The target is a protein-tyrosine-phosphatase from Dinophyceae; the sequence shown may be one domain of it.

Target, numbered sequentially from its first residue: MLSWCKRACFEDDGVHYLRVPVRDEQGADLLTHLGDAVDFIDSALAAGGVVLVHCKHGQSRSASVVAAWLMKANGWNPQQSLAHLKHCRPRVSPNCGFLRQLELFYESLS

Starting binder, a nanobody numbered the same way: EVQLVESGGGLVQPGGSLRLSCTTSTSLSSIKLVGWYRQAPGKQRELVASISSRGRLFYADSMKGRFTISRDNARNTVFLEMNNLTTEDTAVYYCNAVVRKRRYSFYEYWGQGTQVTVSS

Here is the predicted structure of the unmutated complex.
């Protein structure tokens, strides 16, 4: 299972893909993709699968998607979700625009 | 519909300070995120600062330490204190408000903008 903030392709092993075509820029619209991305992760995990969430550097785009999923799955706020991710991967550092969009996503879950 | 009215822009010398205000037509408590963007000639609009209904602050890296966003819920007003201004801060500054529409979706509203010019 692969969820990308940038394009990649695994063609030959029955892997399901969701592409999130967003640049790592504060002005890029991640928020409109987060609902679909979180639902994709939930569906894969419910089926007993393993999910790979990946972007070029693993610092901003993919981290933001995983933080959004943690907020939905665990009921955590953005700060709790990001603190958990930074503990697991210290280089996690979403850009300021994505941090703003994570706040809005959190507000949309209630 | 949210109406946003900016004020406080103008001409200032380098090293100077300005305070921008944005008055909202609805209660700030009903607005999920409110803040300021700017657009210089020939450049893309960029985030300056935002404050959420939970009180979380978001600053673009280049504004950190020089600009302060705050709000006064009783007056439905959001402020941007801008200090140590340089010519690179010359832009139209826009108030922006984000209000919940549905699950996963929002309405976004913009003011008309106020010009800030930093020039000697």
């Amino acid at each position: 299972m692969l969820s990308w903030c940038k394009r990649a392709c695994f063609e030959d092993d029955g892997v399901h893909y969701l592409r999130v075509p967003v640049r790592d820029e504060q002005g890029a619209d991640l928020l409109t993709h987060l609902g679909d991305a979180v639902d994709f992760i939930d569906s894969a995990l419910a089926a007993g699968g393993v999910v790979l969430v990946h972007c070029k550097h693993g610092q901003s785009r993919s981290a933001s998607v995983v933080a959004a999923w943690l907020m939905k799955a665990n009921g955590w706020n953005p700060q709790q979700s990001l603190a958990h991710l930074k503990h697991c991967r210290p280089r996690v550092s979403p850009n300021c625009g994505f941090l703003r969009q994570l706040e809005l996503f959190y507000e949309s879950l209630s | 519909e949210v109406q946003l009215v900016e004020s406080g822009g103008g001409l200032v010398q380098p090293g100077g300070s300005l305070r921008l205000s944005c008055t909202t037509s609805t209660s700030l408590s009903s607005i999920k995120l409110v803040g300021w963007y700017r657009q210089a000639p020939g450049k893309q609009r960029e985030l300056v600062a935002s404050i959420s209904s939970r009180g979380r602050l978001f600053y673009a890296d280049s504004m950190k330490g020089r600009f302060t966003i705050s709000r006064d819920n009783a007056r439905n007003t959001v402020f941007l204190e801008m200090n140590n201004l340089t010519t690179e801060d010359t832009a139209v500054y826009y108030c922006n408000a984000v209000v919940r529409k549905r699950r996963y979706s929002f309405y976004e509203y913009w003011g008309q903008g106020t010009q800030v010019t930093v020039s000697s």

The structures and effects described here were all computed by a structural model, not measured, so they are likely but unverified.

### Variant 1: R54->K, V98->L, R103->G

Three mutations were made in the starting design. In CDR2, R54 formed salt bridges with the target's E103 and E107, hydrogen-bonded to Q79 and lay against Y106. In CDR3, V98 packed on L104, while R103 sat close to K72, a residue of like charge.

Relative to the starting design, the three mutations were predicted to make a much poorer binder, so none was kept. The model found no reliable placement for the variant, so its new contacts cannot be read. Lysine keeps arginine's charge but offers fewer hydrogen-bonding groups, which may have mattered; the trio leaves the cause open.

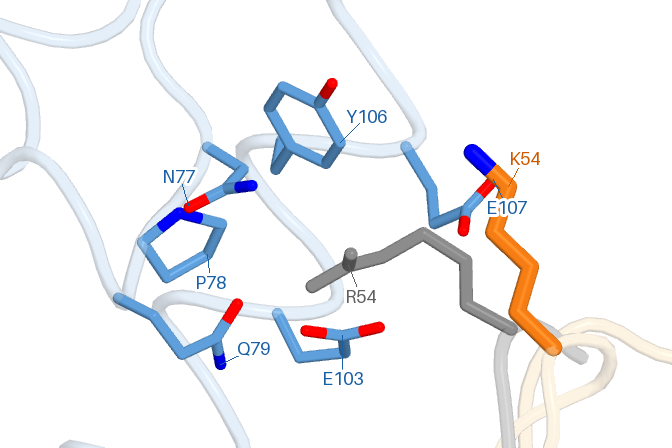
Close-up of R54->K, with the variant laid onto the earlier design's pose: old side chain gray, new one orange, and target residues, including Q79, E103 and E107, blue. The close-ups each come from a single predicted structure, whose polar contacts are dashed; the text follows the consensus of the predictions, so the two can differ.

### Variant 2: Y104->L, F106->S

Both mutations fell in CDR3. Y104 packed on the target's G35 and F105, and F106 on L31, L104 and S108.

Here is what the pair was predicted to do to this binder: it lowered affinity by a large margin. The starting design remained the lead. Again no dependable pose emerged. Serine is small and polar, so it probably could not replace the greasy surface F106 had offered L31 and L104, though this pair alone cannot separate the two mutations.

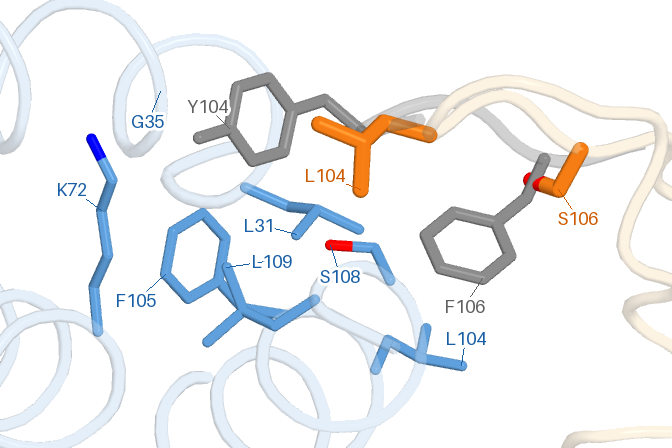
Close-up of Y104->L and F106->S, laid onto the earlier design's pose, with target residues including L31, G35, L104 and F105.

### Variant 3: V98->P, S105->R

These mutations were also in CDR3. V98 packed on the target's L104; S105 had no lasting contact with the target.

In silico, the variant's affinity improved over the starting design, and both mutations were carried forward. P98 still packed on L104, and R105 only grazed T32. Elsewhere, the salt bridge between the binder's K32 and the target's E107 was lost. With so little gained in contacts, the benefit may come from proline's rigidity, which could hold the loop in a suitable shape.

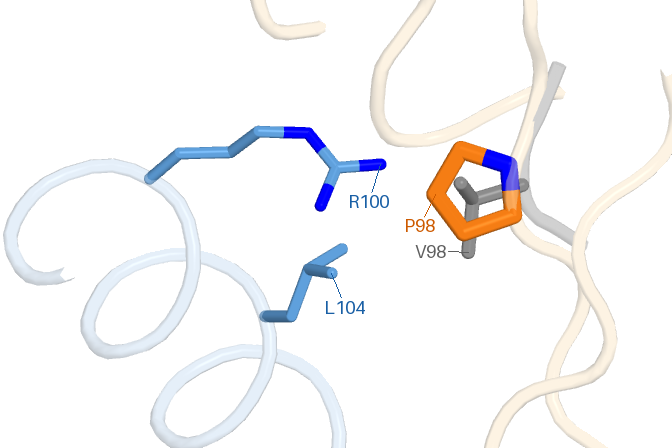
Close-up of V98->P, with target residues R100 and L104.

### Variant 4: F58->M, N96->L

F58, in CDR2, packed on the target's L99, R100 and E103. N96, in CDR3, hydrogen-bonded to R100.

The predicted consequence for complex formation with the target was a loss, and the current lead stood. M58 kept all three of F58's contacts, but L96 made only slight contact with R100. R56 gained a salt bridge with E103 as R54 lost its own, S52 lost a hydrogen bond to E103, and L33 no longer packed on R100. Leucine cannot hydrogen-bond through its side chain, a likely part of the cost, although F58->M was changed alongside it.

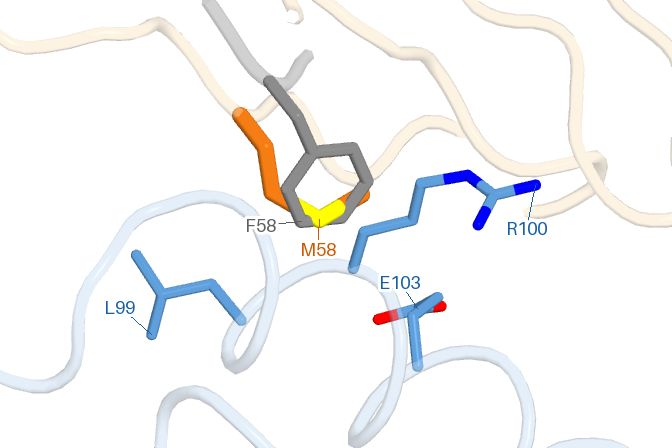
Close-up of F58->M, with target residues L99, R100 and E103.

### Variant 5: L33->Y, F106->Y

L33, in CDR1, packed on the target's R100 and L104. F106, in CDR3, packed on L31, L104 and S108.

With both mutations, the binder was predicted to rank far below the current lead, which was retained. The model gave no trustworthy pose to compare. Tyrosine is larger than leucine and carries a hydroxyl, so it may have fitted poorly at position 33, but this pair does not isolate that effect.

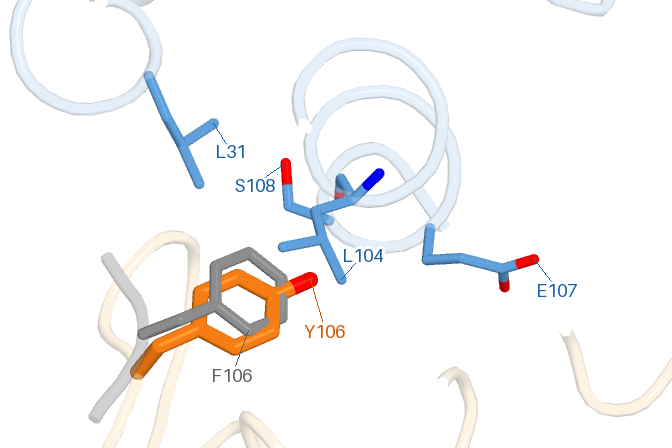
Close-up of F106->Y, laid onto the earlier design's pose, with target residues L31, L104, E107 and S108.

### Variant 6: Y104->L

This mutation was made alone. In the current lead, Y104 packed on the target's G35, F105 and L109.

Against the target, the Y104->L form was predicted to perform on a par with the current lead, which was left unchanged. L104 kept only the contact with F105. R56 gained a salt bridge with E103, while S52 and R54 lost their polar contacts with that residue and F58 lost its packing on R100. A nonpolar side chain seems to be enough here. The result also makes F106->S the likelier culprit in the earlier pair, though that pair was tested in a different background.

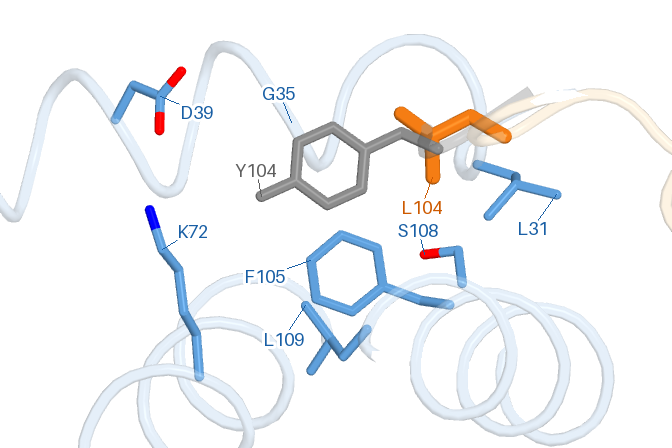
Close-up of Y104->L, with target residues including L31, G35, F105 and L109.

### Variant 7: V34->I, Y104->F, F106->Y

V34, in CDR1, had no steady contact with the target. Y104 packed on G35, F105 and L109, and F106 on L31, L104 and S108.

Relative to the current lead, the three mutations were predicted to make a better binder, and all were carried forward. I34 still made no steady contact. F104 kept its partners and added S108, to which its backbone also hydrogen-bonded. Y106 stayed against L31 and L104, and its side chain hydrogen-bonded to S108 and to the backbone of L104. R56 took over the salt bridge with E103 from R54. A plausible reason is that tyrosine at 106 kept the aromatic ring and added a hydroxyl, but the three mutations were not separated.

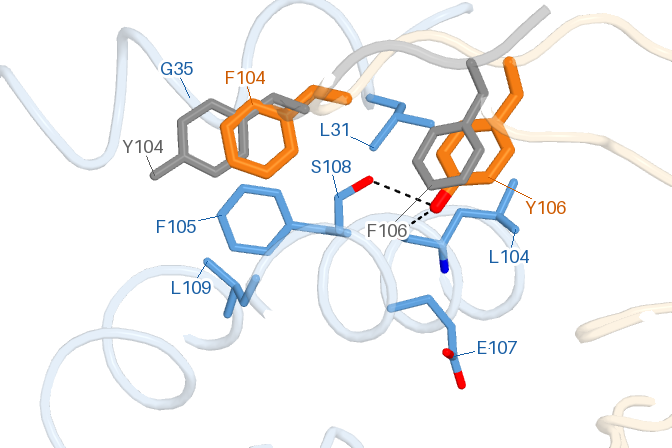
Close-up of Y104->F and F106->Y, with target residues including L31, L104, F105 and S108.

### Variant 8: R105->Q

R105, in CDR3, packed on the target's T32.

Here is what R105->Q was predicted to do to this binder: it left affinity about unchanged. The current lead kept its arginine. Q105 made no lasting contact with the target, which suggests that the contact with T32 contributed little.

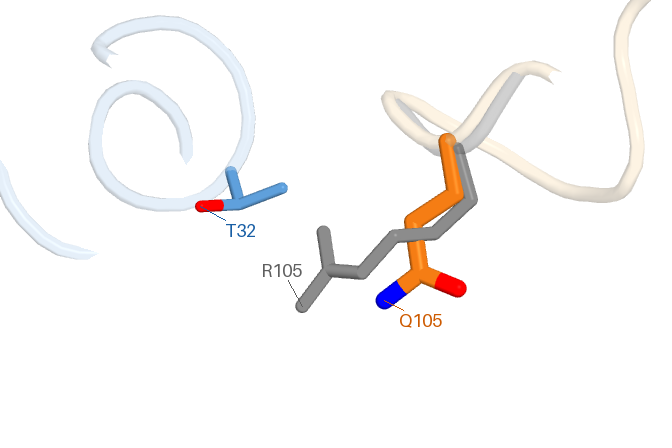
Close-up of R105->Q, with target residue T32.

### Variant 9: F58->V

F58, in CDR2, now packed on the target's L99 and E103.

In silico, the F58->V variant's affinity improved over the current lead, and the mutation was carried forward. V58 packed on C96 and L99, giving up E103. Nearby, L33 moved its packing from R100 to E103, and R56 gained contact with N77. The smaller side chain probably suits this spot better, leaving its neighbors room to adjust.

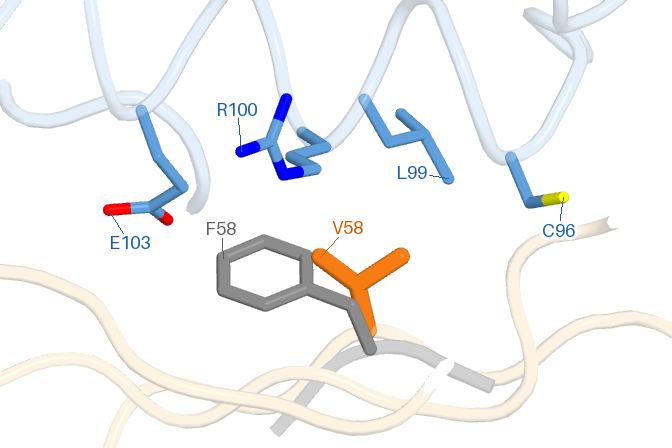
Close-up of F58->V, with target residues C96, L99, R100 and E103.

### Variant 10: V58->F, P98->V

This variant returned two positions to their starting residues. V58 packed on the target's C96 and L99, and P98 on L104.

The predicted consequence for complex formation was a large loss, and the current lead stood. F58 packed on L99, R100 and E103, and V98 still met L104. K32 regained its salt bridge with E107 and S52 its hydrogen bond to E103, while Y37 lost packing on R100 and R56 lost N77. These contacts do not explain so large a drop. Losing proline's rigidity is one possible reason, but the mutations came together.

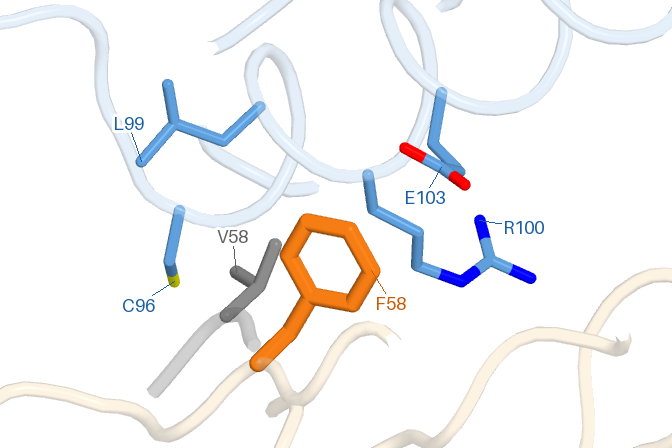
Close-up of V58->F, with target residues C96, L99, R100 and E103.

### Variant 11: P98->I

Here P98, which packed on the target's L104, was changed alone.

With P98->I, the binder was predicted to rank far below the current lead, which kept its proline. I98 still packed on L104, yet the whole pose shifted. S52 and R54 picked up polar contacts with E107, while L47 lost its backbone hydrogen bond to Q26 and its packing on C96. Since the contact with L104 survived, proline's value here probably lies in its stiffness more than in its greasy surface.

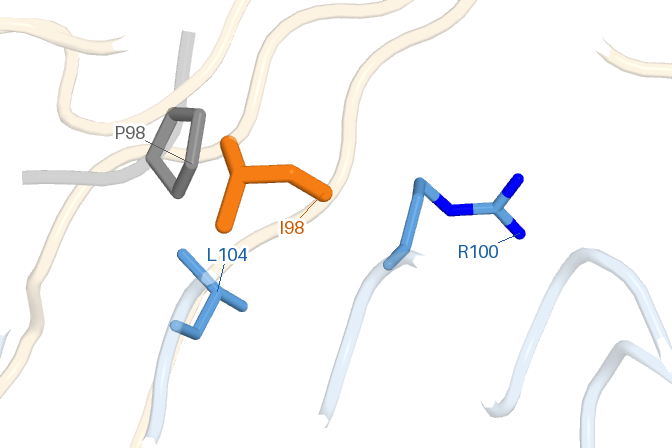
Close-up of P98->I, with target residues R100 and L104.

### Variant 12: N96->I

N96, in CDR3, hydrogen-bonded to the target's R100.

Against the target, the N96->I form was predicted to perform far worse than the current lead, which was kept. No reliable pose was found. Isoleucine's side chain cannot hydrogen-bond, so it probably left R100 without a polar partner at this position.

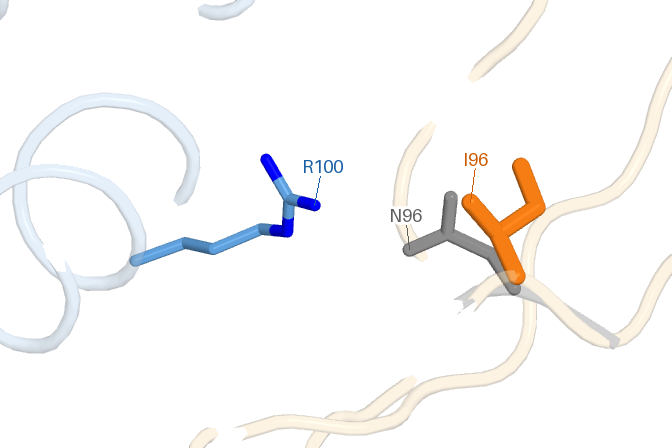
Close-up of N96->I, laid onto the earlier design's pose, with target residue R100.

### Variant 13: P98->V, Y106->F

P98 packed on the target's L104. Y106 packed on L31 and L104 and hydrogen-bonded to S108 and to the backbone of L104.

Relative to the current lead, the pair was predicted to make a much poorer binder, and neither mutation was kept. V98 still touched L104, and F106 still packed on L31 and L104 but lost both hydrogen bonds. The backbone bond from F104 to S108 went too, while R54 gained a salt bridge with E107. The missing hydroxyl probably contributed, along with the loss of proline.

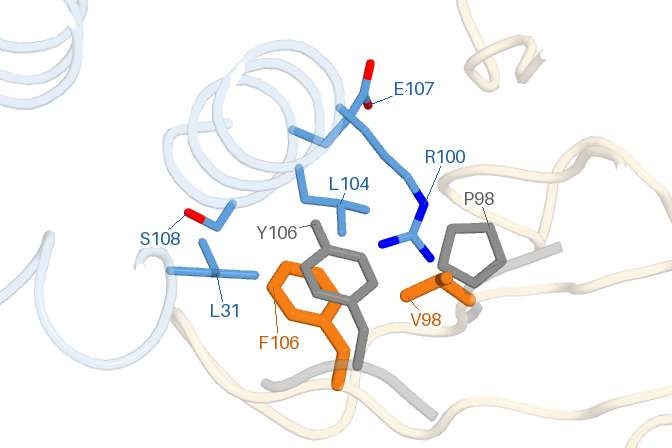
Close-up of Y106->F and P98->V, with target residues including L31, L104 and S108.

### Variant 14: R103->Q, Y106->E

R103 made only slight contact with the target's S108 and L109. Y106 held L31, L104 and S108 as before.

Here is what the pair was predicted to do to this binder: it lowered affinity sharply. The current lead was unchanged. No dependable pose was produced. Glutamate would put a negative charge where an aromatic ring had faced L31 and L104, a likely mismatch, though R103->Q was not tested apart from it.

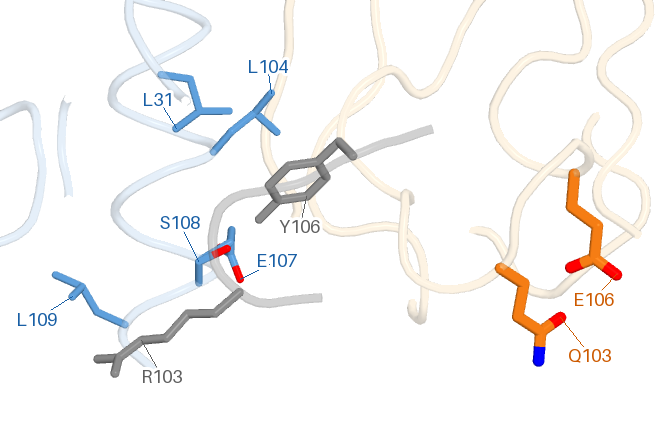
Close-up of Y106->E and R103->Q, laid onto the earlier design's pose, with target residues including L31, L104 and S108.

### Variant 15: N96->D

N96 again supplied the hydrogen bond to the target's R100.

In silico, the N96->D variant's affinity was about on par with the current lead, which kept its asparagine. D96 formed a salt bridge with R100 instead. Either polar side chain appears able to satisfy this arginine.

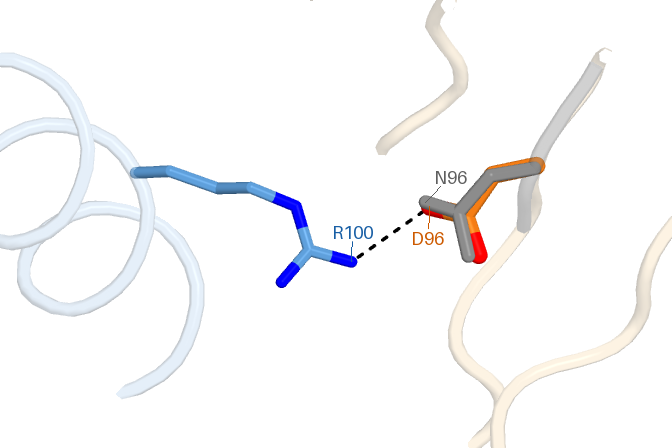
Close-up of N96->D, with target residue R100.

### Variant 16: R56->V, R105->Y, E108->D

R56, in CDR2, packed on the target's N77, E103 and Y106 and formed a salt bridge with E103. R105 packed on T32, and E108 formed a salt bridge with R100.

The predicted consequence for complex formation was a loss, so the current lead stood. V56 packed on Q79 and E103, Y105 had no steady contact, and D108 kept its salt bridge. R54 now bridged to E103 and hydrogen-bonded to Q79. Valine has no charge to pair with E103, which may account for part of the loss.

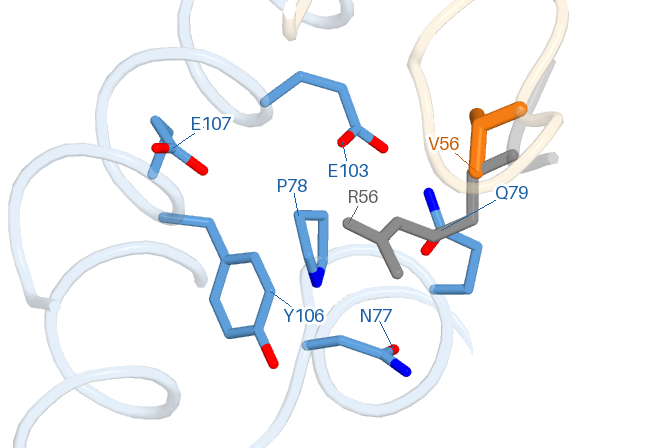
Close-up of R56->V, with target residues including N77, Q79, E103 and Y106.

### Variant 17: R56->W, Y106->S

R56 made its salt bridge with the target's E103, and Y106 its contacts with L31, L104 and S108.

With both mutations, the binder was predicted to rank far below the current lead, which was retained. W56 spread over P78, Q79, L82, L99 and E103, but S106 had no steady contact. The pose shifted, and F104 lost its packing on G35 and F105. Serine is probably too small to fill tyrosine's place, and tryptophan's broad packing did not make up the difference.

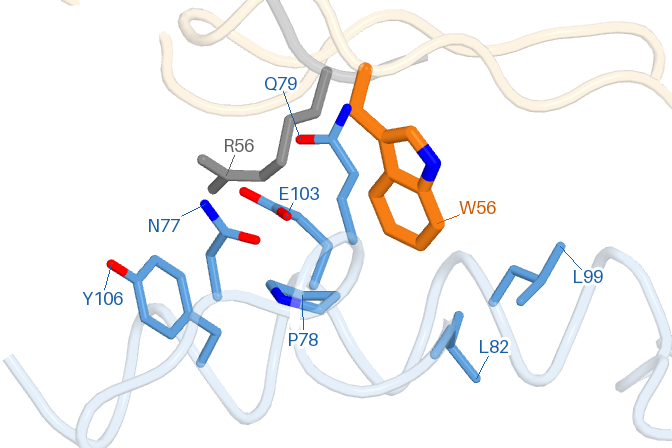
Close-up of R56->W, with target residues including P78, L82, L99 and E103.

### Variant 18: R56->K, Y59->N, P98->A

R56 and P98 held their usual contacts, with the target's E103 and L104 among them. Y59, in CDR2, only brushed C96.

Against the target, this form was predicted to perform worse than the current lead, which did not change. K56 hydrogen-bonded to Q79 and packed on E103 without a salt bridge, N59 still grazed C96, and A98 still packed on L104. R54 gained a salt bridge with E107, while Y37 lost packing on R100. Alanine lacks proline's rigidity, which may have hurt, but three mutations share the result.

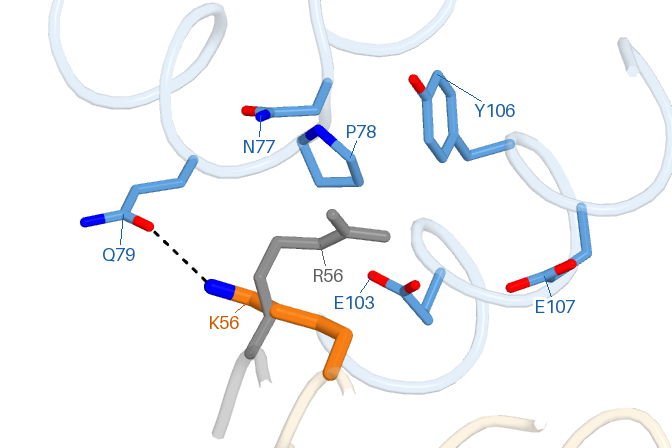
Close-up of R56->K, with target residues including Q79, E103 and E107.

### Variant 19: R56->L, R103->Y, F104->S

R56 bridged to the target's E103, R103 lightly touched S108 and L109, and F104 packed on G35, F105, S108 and L109.

Relative to the current lead, the three mutations were predicted to make a poorer binder, and none was kept. L56 packed on Q79 and E103, Y103 grazed S108, and S104 made only faint contact with L31 and S108. R54 regained a salt bridge with E103. Serine probably gave up the nonpolar cover that F104 had provided.

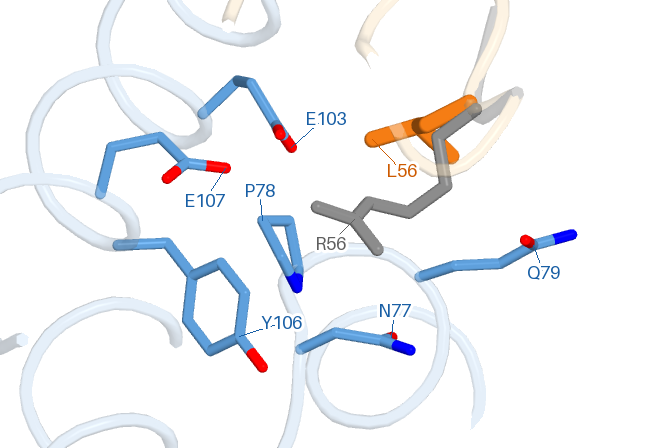
Close-up of R56->L, with target residues including N77, Q79, E103 and Y106.

### The final design

The best design overall was the F58->V variant. It carries V34->I, F58->V, V98->P, Y104->F, S105->R and F106->Y, and it was predicted to be a far better binder than the starting design.

Final binder: EVQLVESGGGLVQPGGSLRLSCTTSTSLSSIKLIGWYRQAPGKQRELVASISSRGRLVYADSMKGRFTISRDNARNTVFLEMNNLTTEDTAVYYCNAPVRKRRFRYYEYWGQGTQVTVSS

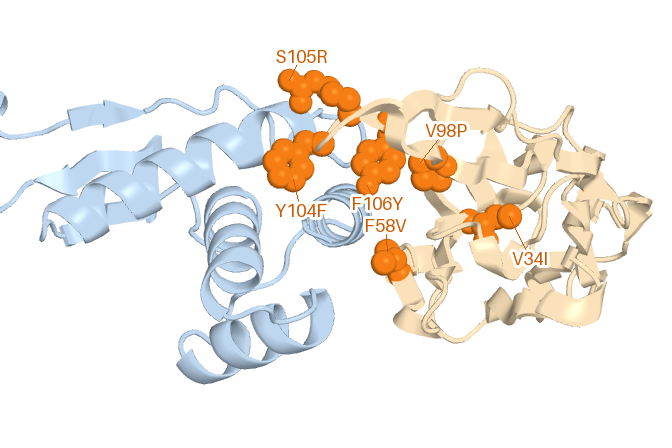
The whole final complex, with the target pale blue, the binder pale orange, and the side chains that differ from the start shown as orange spheres.

### What this target wants from a binder

The predictions favor a CDR3 that meets the target with a mix of greasy and polar groups. Position 106 appears to want an aromatic ring, preferably tyrosine, which can cover L31 and L104 and hydrogen-bond to S108. Serine and glutamate there appeared only in variants that fell far behind, always with a second mutation. Position 104 favors a nonpolar side chain: leucine matched tyrosine, phenylalanine came in with a winning set, and serine appeared only in losing ones.

Position 98 favors proline. Isoleucine alone was very costly, and valine and alanine also lost ground in combinations, even though all three still touched L104. Position 96 needs a polar partner for R100: asparagine and aspartate were about equal, and isoleucine alone was very costly.

In CDR2, position 58 favors compact valine over phenylalanine against C96 and L99. Arginine at 56 pairs with the acidic E103. Valine, tryptophan, lysine and leucine all accompanied losses there, but never alone, so its importance is likely, not settled. Position 105 looks tolerant, since glutamine did as well as arginine.

The predictions advise against removing polar groups that face R100, putting small or charged residues in the greasy patch around L31 and L104, and loosening the loop at 98. They also caution against counting contacts alone, since several variants gained new ones and still fell behind.